Nanobody mutations against a MazF family transcriptional regulator

The surface covered by this nanobody was mostly a helical stretch near the C-terminus of a MazF family transcriptional regulator from Eubacteriales, with neighbouring strands and a loop at its edge. It offered a mix of polar, aliphatic and aromatic side chains. All structures and binding effects described here were computed, and none was measured in a laboratory.

Target sequence: MPERRDIYTAIIYYRGQSGASKLRPVVILNELENNIVTIAEITSVPPKKNPGFYDKFKEEIVNWEKCGLAEPSWVKCFKENTHNINIGRLHDKIGVMDSQDFENAVMNMYYNN

Starting nanobody: EVQLVESGGGLVKPGGSLRLSCAASGFTISGYFLAWFRQAPGKEREFVSAIGVLGNTKYVDSVKGRFTISRDNAKNSLYLQMNSLRAEDTAVYYCAAIPFGSLPGENIQYWGQGTLVTVSS

Computed backbone of the complex, before any changes:
Amino acid sequence: MPERRDIYTAIIYYRGQSGASKLRPVVILNELENNIVTIAEITSVPPKKNPGFYDKFKEEIVNWEKCGLAEPSWVKCFKENTHNINIGRLHDKIGVMDSQDFENAVMNMYYNN
Amino acid sequence: EVQLVESGGGLVKPGGSLRLSCAASGFTISGYFLAWFRQAPGKEREFVSAIGVLGNTKYVDSVKGRFTISRDNAKNSLYLQMNSLRAEDTAVYYCAAIPFGSLPGENIQYWGQGTLVTVSS
């Protein structure tokens, strides 16, 4: 069962110009009823040196290596980058996010949105 | 009865410092995210700084490097050290508390009554 702070891979279907989907790391924020979880997307694309509006929502995962991520990564904390999905869309468990990194991301979601 | 009571506000010249305190009673702050908000005359209340249960901090960009938030769970208190104060920092400052483990996005559960900070020549 996916639990809070778990990192999984999942296919995220994003309705954009390309229409492409990719297997992406996600962190479990909450467990809901009926095998639904709330997730946030994780990206390896860092905030820009001259930050735009969305860059403030990229929260660093300081201990990215220990939680099984392959490269320096950020949680996408903007509200449109969180999703309620069925657990059947989760693929492999990568690891567990450090509690300090997780709290920092949740605080970003709460105070910036 | 739950209360958050701010103190330490006052009149200070630009470049000066103030230390705000927020004393909690009726609950234990150790399980709460804590925050400072401020409201300038004629403006909406805005986020200033927050501190988590595990000690992570957040600051609005305009105060980074000048303000330091801290908490003392043994004294059941939240603090804001304000250095290099500017006229733009003039506002009523409020402390706030949200239980850790609440779902993100909804209401700040407890608010203080506010303390006035005036930065003027």
């Amino acid at each position: 069962m996916p639990e809070r702070r778990d990192i999984y891979t999942a296919i995220i279907y994003y309705r954009g110009q390309s229409g492409a989907s990719k297997l992406r790391p996600v962190v479990i924020l909450n467990e809901l009823e009926n095998n639904i979880v709330t997730i946030a997307e994780i990206t390896s694309v860092p905030p820009k040196k001259n930050p735009g509006f969305y860059d403030k929502f990229k929260e660093e995962i300081v201990n990215w290596e220990k939680c099984g991520l392959a490269e320096p990564s950020w949680v996408k904390c903007f509200k449109e980058n969180t999703h309620n999905i069925n657990i059947g869309r989760l693929h492999d468990k990568i690891g567990v996010m450090d509690s300090q990194d997780f709290e920092n991301a949740v605080m970003n979601m709460y105070y910036n949105n | 009865e739950v209360q958050l009571v701010e103190s330490g506000g006052g009149l200070v010249k630009p470049g000066g410092s103030l230390r705000l305190s927020c004393a909690a009673s009726g609950f234990t702050i150790s399980g709460y995210f804590l925050a400072w908000f401020r409201q300038a005359p004629g403006k909406e209340r805005e986020f200033v700084s927050a501190i988590g249960v595990l000690g992570n901090t957040k600051y609005v960009d305009s105060v980074k490097g000048r303000f330091t938030i801290s908490r003392d769970n043994a004294k059941n208190s939240l603090y804001l050290q304000m250095n290099s104060l500017r006229a733009e920092d003039t506002a009523v400052y409020y402390c706030a508390a949200i239980p850790f483990g609440s779902l993100p996005g909804e209401n700040i559960q407890y608010w203080g009554q506010g303390t006035l900070v005036t930065v003027s020549s």

Numbering runs sequentially along each chain, without an antibody scheme, and every mutation was in the binder. At the start, CDR1 residue Phe33 lay against target Glu103, Val106 and Met107. CDR2 hydrogen-bonded to target Gln100, Glu103 and Asn104, while CDR3 met target Tyr110. Each mutant was built from and compared with the reference, meaning the best design up to that point.

The first mutant combined Leu54 to Phe with Asn107 to Asp and was predicted to diminish binding. In CDR2, the phenylalanine kept leucine's contacts with target Ser99 and Glu103 but lost Gln100. In CDR3, position 107 lost its backbone hydrogen bond to target Tyr110. Either loss could have been responsible.

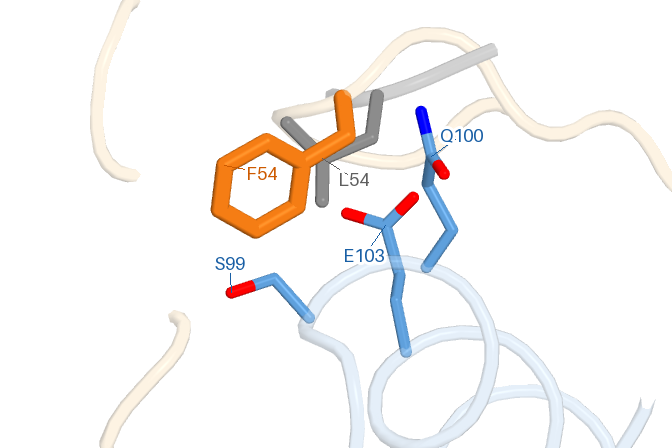
Leu54 to Phe beside target Ser99, Gln100 and Glu103, with the old side chain gray, the new one orange and target residues blue. Only one of the repeated predictions is pictured each time, with dashes for its possible hydrogen bonds; the text goes by what most predictions agree on, which may be fewer bonds.

Pro99 to Ser, in CDR3, was predicted to boost binding, and this mutant became the reference. Neither residue made a steady contact with the target, so contacts did not explain the gain. Removing proline's ring may have let the loop adopt a more suitable shape.

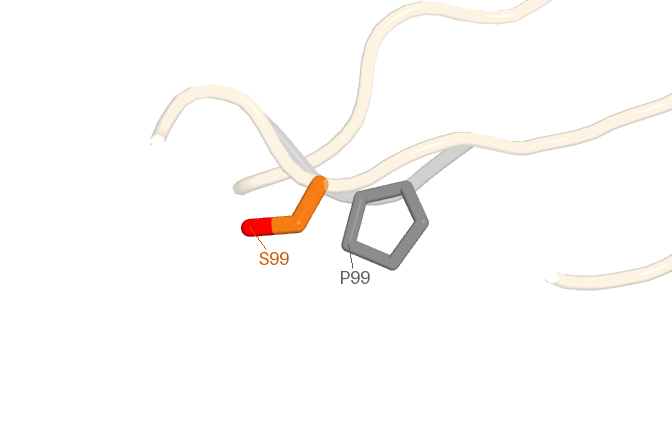
Pro99 to Ser, with no target residue near enough to draw.

For Phe100 to Asn with Glu106 to Ser, the predicted effect was positive, and both CDR3 mutations were carried forward. Position 100 kept its backbone hydrogen bond to target Arg4, and position 106 only grazed target Tyr110 before and after. The benefit may have been indirect, since binder Lys58 gained packing against target Asn108, as did binder Pro104 against target Leu29.

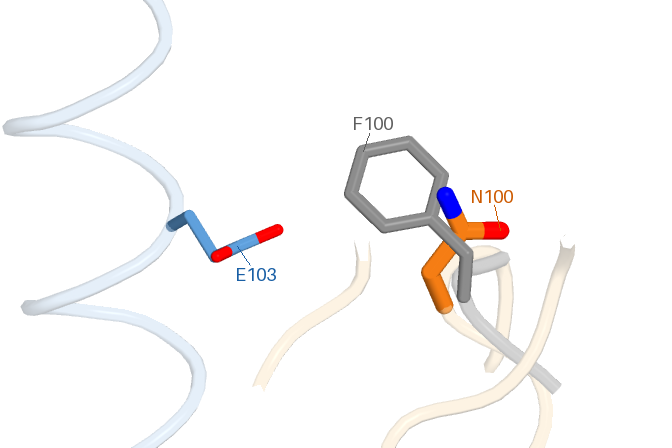
Phe100 to Asn, shown with target Glu103.

Asn100 to Ala left predicted binding about the same, so the reference kept asparagine. The bond to target Arg4 persisted. It came from the binder's main chain, which probably explains why the side-chain amide was dispensable.

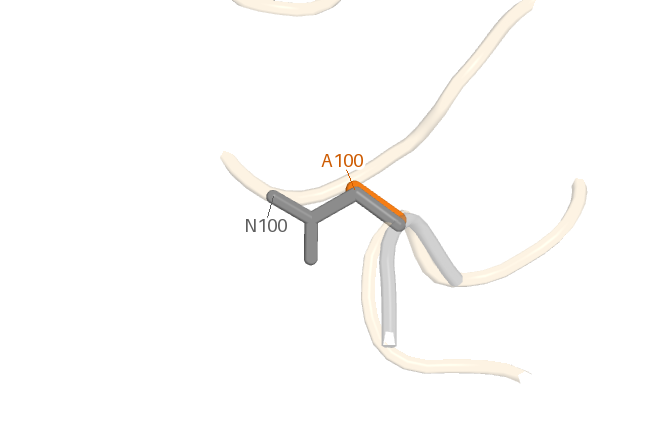
Asn100 to Ala, with no target residue within drawing range.

Gly52 to Ser, Ile98 to Pro and Gly105 to Lys together were predicted to diminish binding greatly. Previously, Ile98 rested on target Tyr110, Gly105 brushed that ring, and Gly52 lightly touched target Glu103 and Met107. The mutant could not be placed reliably, so its contacts were unknown. Replacing two glycines and adding a proline may have restricted the loops too much.

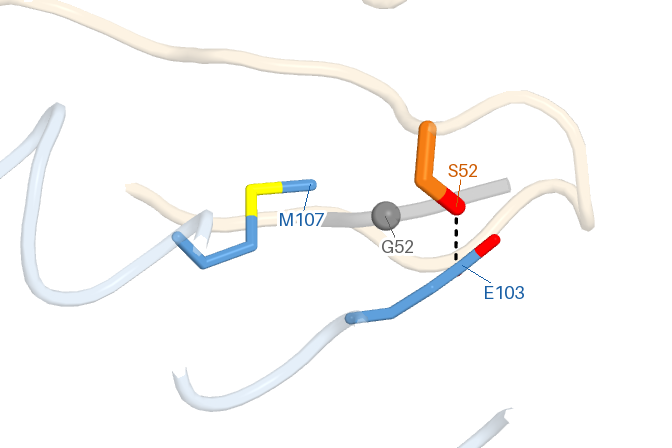
Gly52 to Ser near target Glu103 and Met107.

Changing Phe33 to Tyr, Ile98 to Phe and Asn100 to Tyr had a negative predicted effect. All three positions kept their partners, but binder Ala35 and Ala50 lost their packing against target Tyr111, and the CDR2 hydrogen bonds were rearranged. The added bulk may have nudged the nanobody out of its seat.

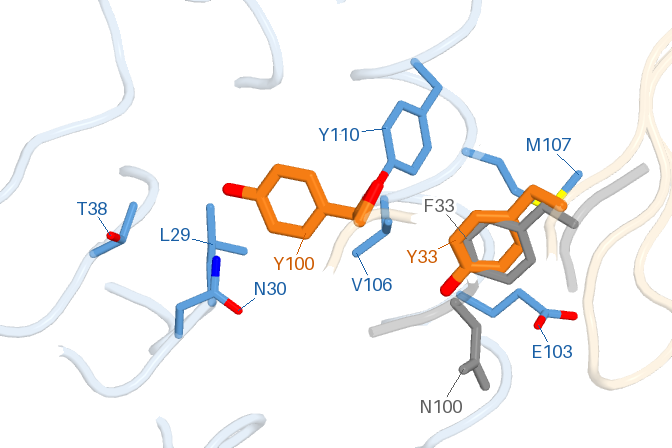
Phe33 to Tyr and Asn100 to Tyr, with target residues including Leu29, Glu103, Met107 and Tyr110.

A mutant with Leu34 to Tyr, Leu54 to Lys and Lys58 to Ile was predicted to diminish binding sharply. No dependable model of the complex emerged. Lys58 had formed a salt bridge with target Glu59, which isoleucine cannot do, and Leu54 had covered target Ser99, Gln100 and Glu103. Leu34 had scarcely reached target Tyr111. The missing charge pair was a plausible cause, though untested alone.

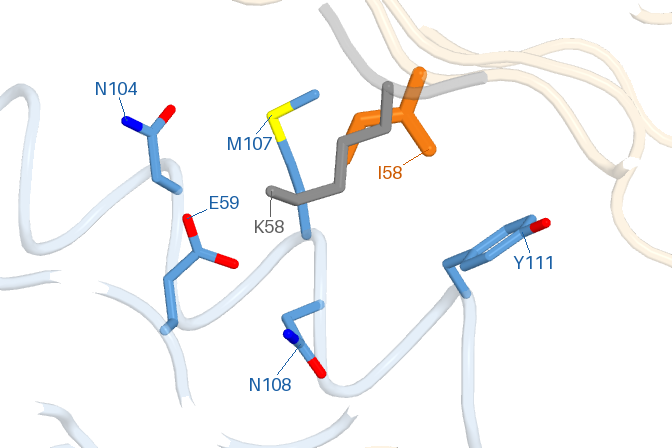
Lys58 to Ile among target Glu59, Asn104, Met107, Asn108 and Tyr111.

With Gly101 to Ser alone, the predicted effect was negative. This CDR3 glycine had skimmed target Arg4, Asn30 and Tyr110, whereas serine stayed near only Arg4. Such faint contacts offered little explanation.

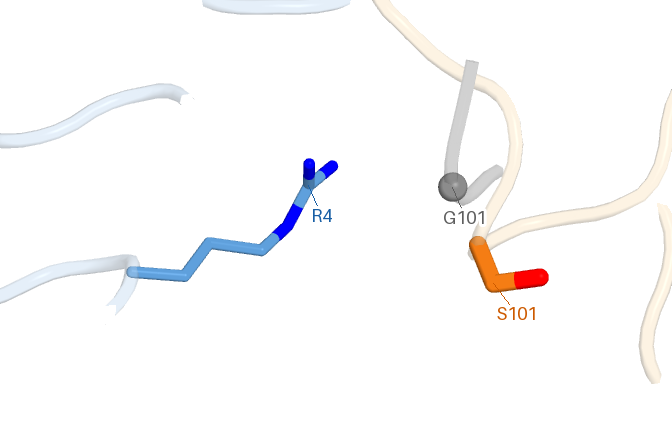
Gly101 to Ser next to target Arg4.

Next came Phe33 to Leu, Gly55 to Glu and Ser102 to Asn, which were predicted to diminish binding. The smaller leucine no longer reached target Val106 or Tyr110, and CDR3 position 102 lost its backbone hydrogen bond to Tyr110. Position 55 still hardly touched target Glu103 but now brought a like charge near it. Any of these could have contributed.

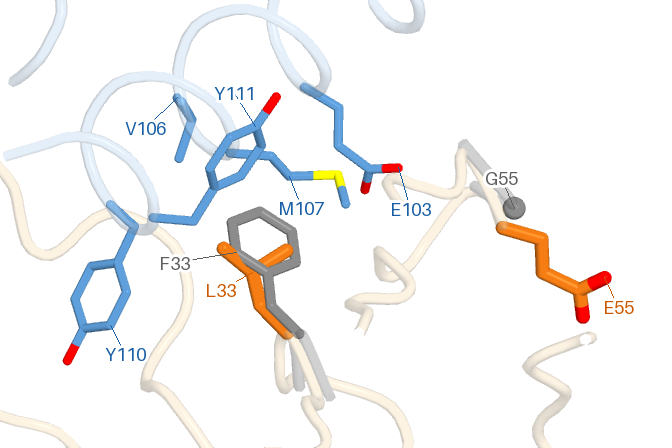
Phe33 to Leu and Gly55 to Glu, with target Glu103, Val106, Met107, Tyr110 and Tyr111.

Pairing Asn56 to Ser with Ser102 to Arg had a strongly negative predicted effect. In CDR2, Ser56 still hydrogen-bonded to target Gln100 and Glu103, though no longer to the Gln100 backbone. Arg102 left target Tyr110 for a salt bridge with target Glu31, and binder Phe37 came away from target Tyr111. The new polar contacts apparently could not make up for a looser hold on the tyrosines.

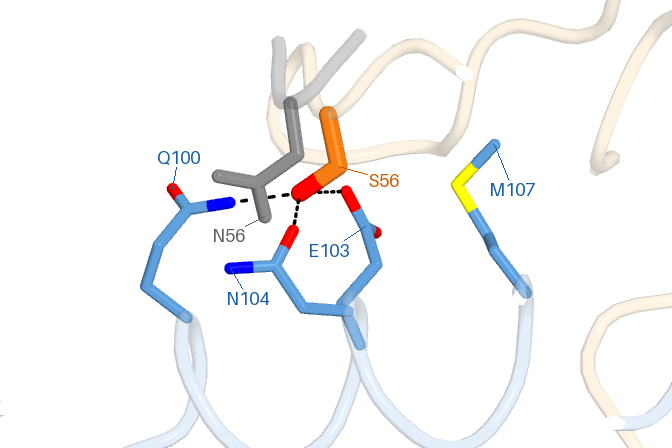
Asn56 to Ser facing target Gln100, Glu103, Asn104 and Met107.

Leu54 to Ile, Ile98 to Leu and Ser102 to Pro were jointly predicted to diminish binding by a large margin. The two isomer swaps preserved their contacts. Proline, which has no backbone NH, lost the bond to target Tyr110 and lay against target Leu29, Asn30 and Thr38 instead. Binder Asn56 also lost bonds to target Gln100 and Glu103. Proline was the likeliest cause, but this mutant did not isolate it.

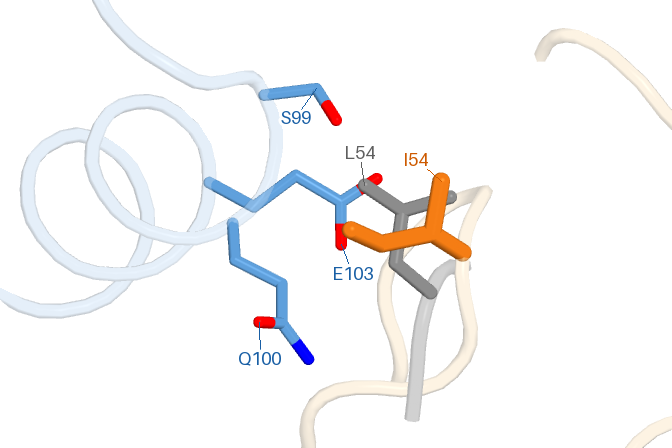
Leu54 to Ile against target Ser99, Gln100 and Glu103.

The predicted effect of binder Ser99 to Gly was negative. Serine had only brushed target Tyr110, and glycine made no steady contact. Further along CDR3, Asn100 and Ser102 lost their backbone bonds to target Arg4 and Tyr110, respectively. Since serine also outperformed proline, this position may need intermediate flexibility.

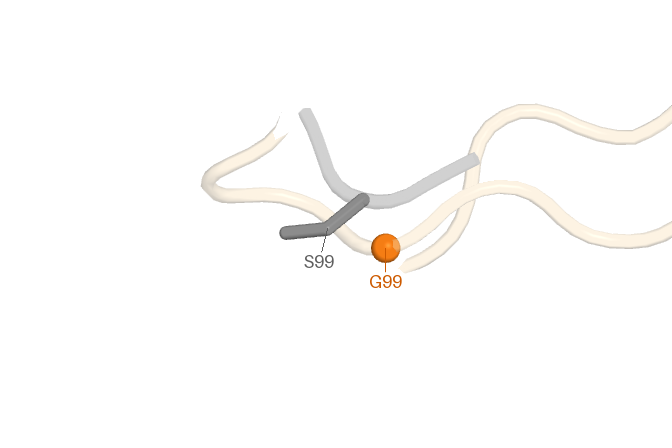
Binder Ser99 to Gly, with no target residue close enough to show.

Ser102 to Phe was predicted to diminish binding. The ring packed against target Val106 and Tyr110, but the backbone bond to Tyr110 disappeared, as did the contact between binder Phe37 and target Tyr111. Extra hydrophobic contact seemed a poor exchange for those interactions.

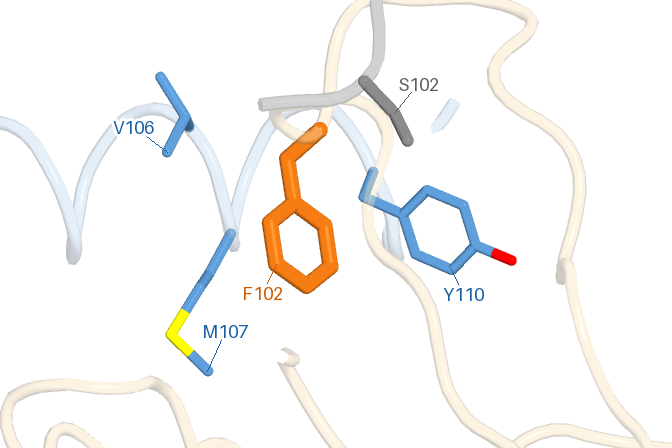
Ser102 to Phe by target Val106, Met107 and Tyr110, with the old binder laid onto the new pose.

For Leu54 to Met, the predicted effect was negative. Methionine touched the same target residues, Ser99, Gln100 and Glu103, and kept the backbone bond to Glu103, leaving the result unexplained by contacts. Branched leucine may simply have fitted better than the more flexible chain.

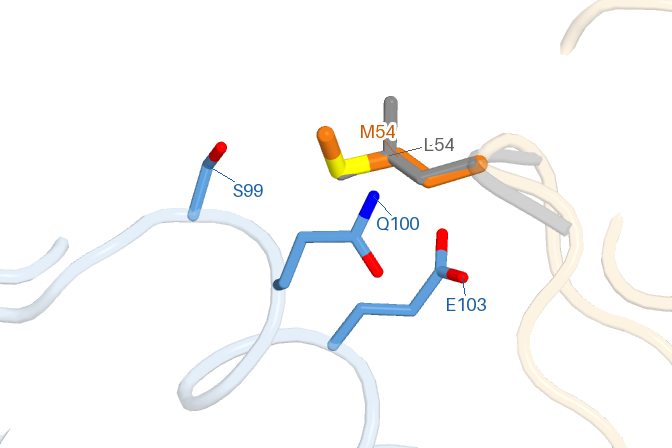
Leu54 to Met alongside target Ser99, Gln100 and Glu103.

Pro104 to Glu, in CDR3, was predicted to diminish binding. Proline had sat against target Leu29 and Met109, while glutamate found no lasting partner, and binder Leu103 shifted from target Asn30 to Leu29. A charged side chain probably suited this hydrophobic patch poorly.

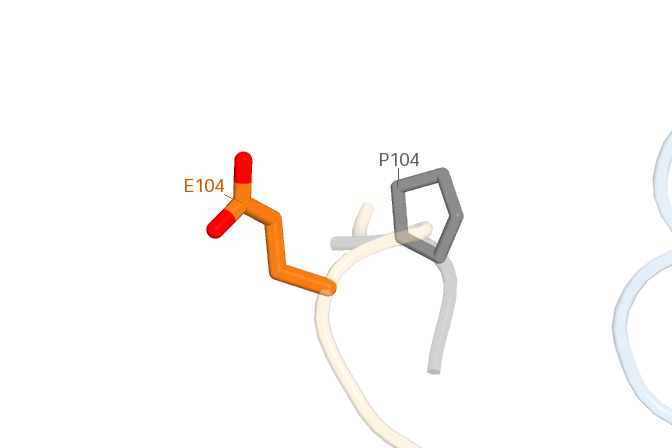
Pro104 to Glu, with the old binder overlaid on the new pose and no target residue near enough to draw.

Combining Asn100 to Ala, Gly101 to Ser and Ser102 to Tyr was predicted to boost binding, and all three were kept. Ala100 retained the backbone bond to target Arg4, and Ser101 made only light contacts. Unlike phenylalanine, Tyr102 both packed against target Tyr110 and kept the backbone bond to it, while binder Pro104 gained contact with target Val106. Individually, Ala100 had been neutral and Ser101 unfavorable, which suggests that the gain came from the tyrosine or from the three acting together.

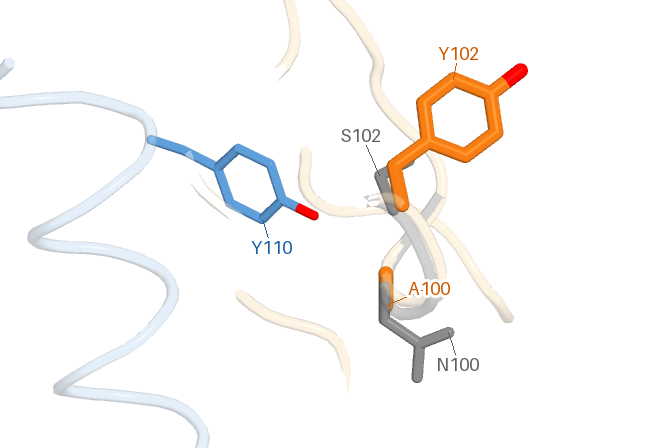
Ser102 to Tyr and Asn100 to Ala, shown with target Tyr110.

That mutant was the best overall and was predicted to bind far better than the start. It carried Pro99 to Ser, Phe100 to Ala, Gly101 to Ser, Ser102 to Tyr and Glu106 to Ser, all in CDR3.

Final nanobody: EVQLVESGGGLVKPGGSLRLSCAASGFTISGYFLAWFRQAPGKEREFVSAIGVLGNTKYVDSVKGRFTISRDNAKNSLYLQMNSLRAEDTAVYYCAAISASYLPGSNIQYWGQGTLVTVSS

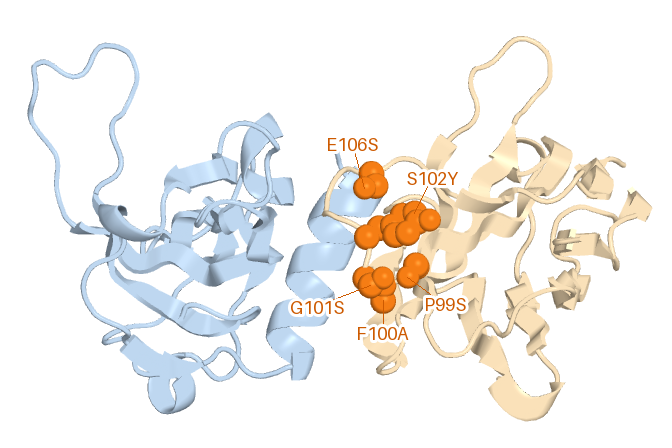
The final complex, with the target pale blue, the binder pale orange and side chains that differ from the start as orange spheres.

Overall, the predictions favored a binder that enclosed the target's Tyr110 and Tyr111 in nonpolar side chains. Binder Phe33 spanned the helix, Ile98 met Tyr110, and small Ala35 and Ala50 joined aromatic Phe37 and Phe47 around Tyr111. In CDR2, they favored leucine at 54, a hydrogen-bonding asparagine at 56 and a positive lysine at 58 opposite target Glu59, although the last two were only changed in combinations.

In CDR3, they favored serine at 99, proline at 104 on the hydrophobic patch, and backbone bonds from 100 to target Arg4 and from 102 to target Tyr110. Alanine or asparagine served at 100, and serine or, with Ala100 and Ser101, tyrosine at 102. The changes to avoid, by these predictions, were those that broke the backbone bond to Tyr110, loosened the packing around Tyr111 or put an acid at binder position 104, even when new contacts appeared elsewhere.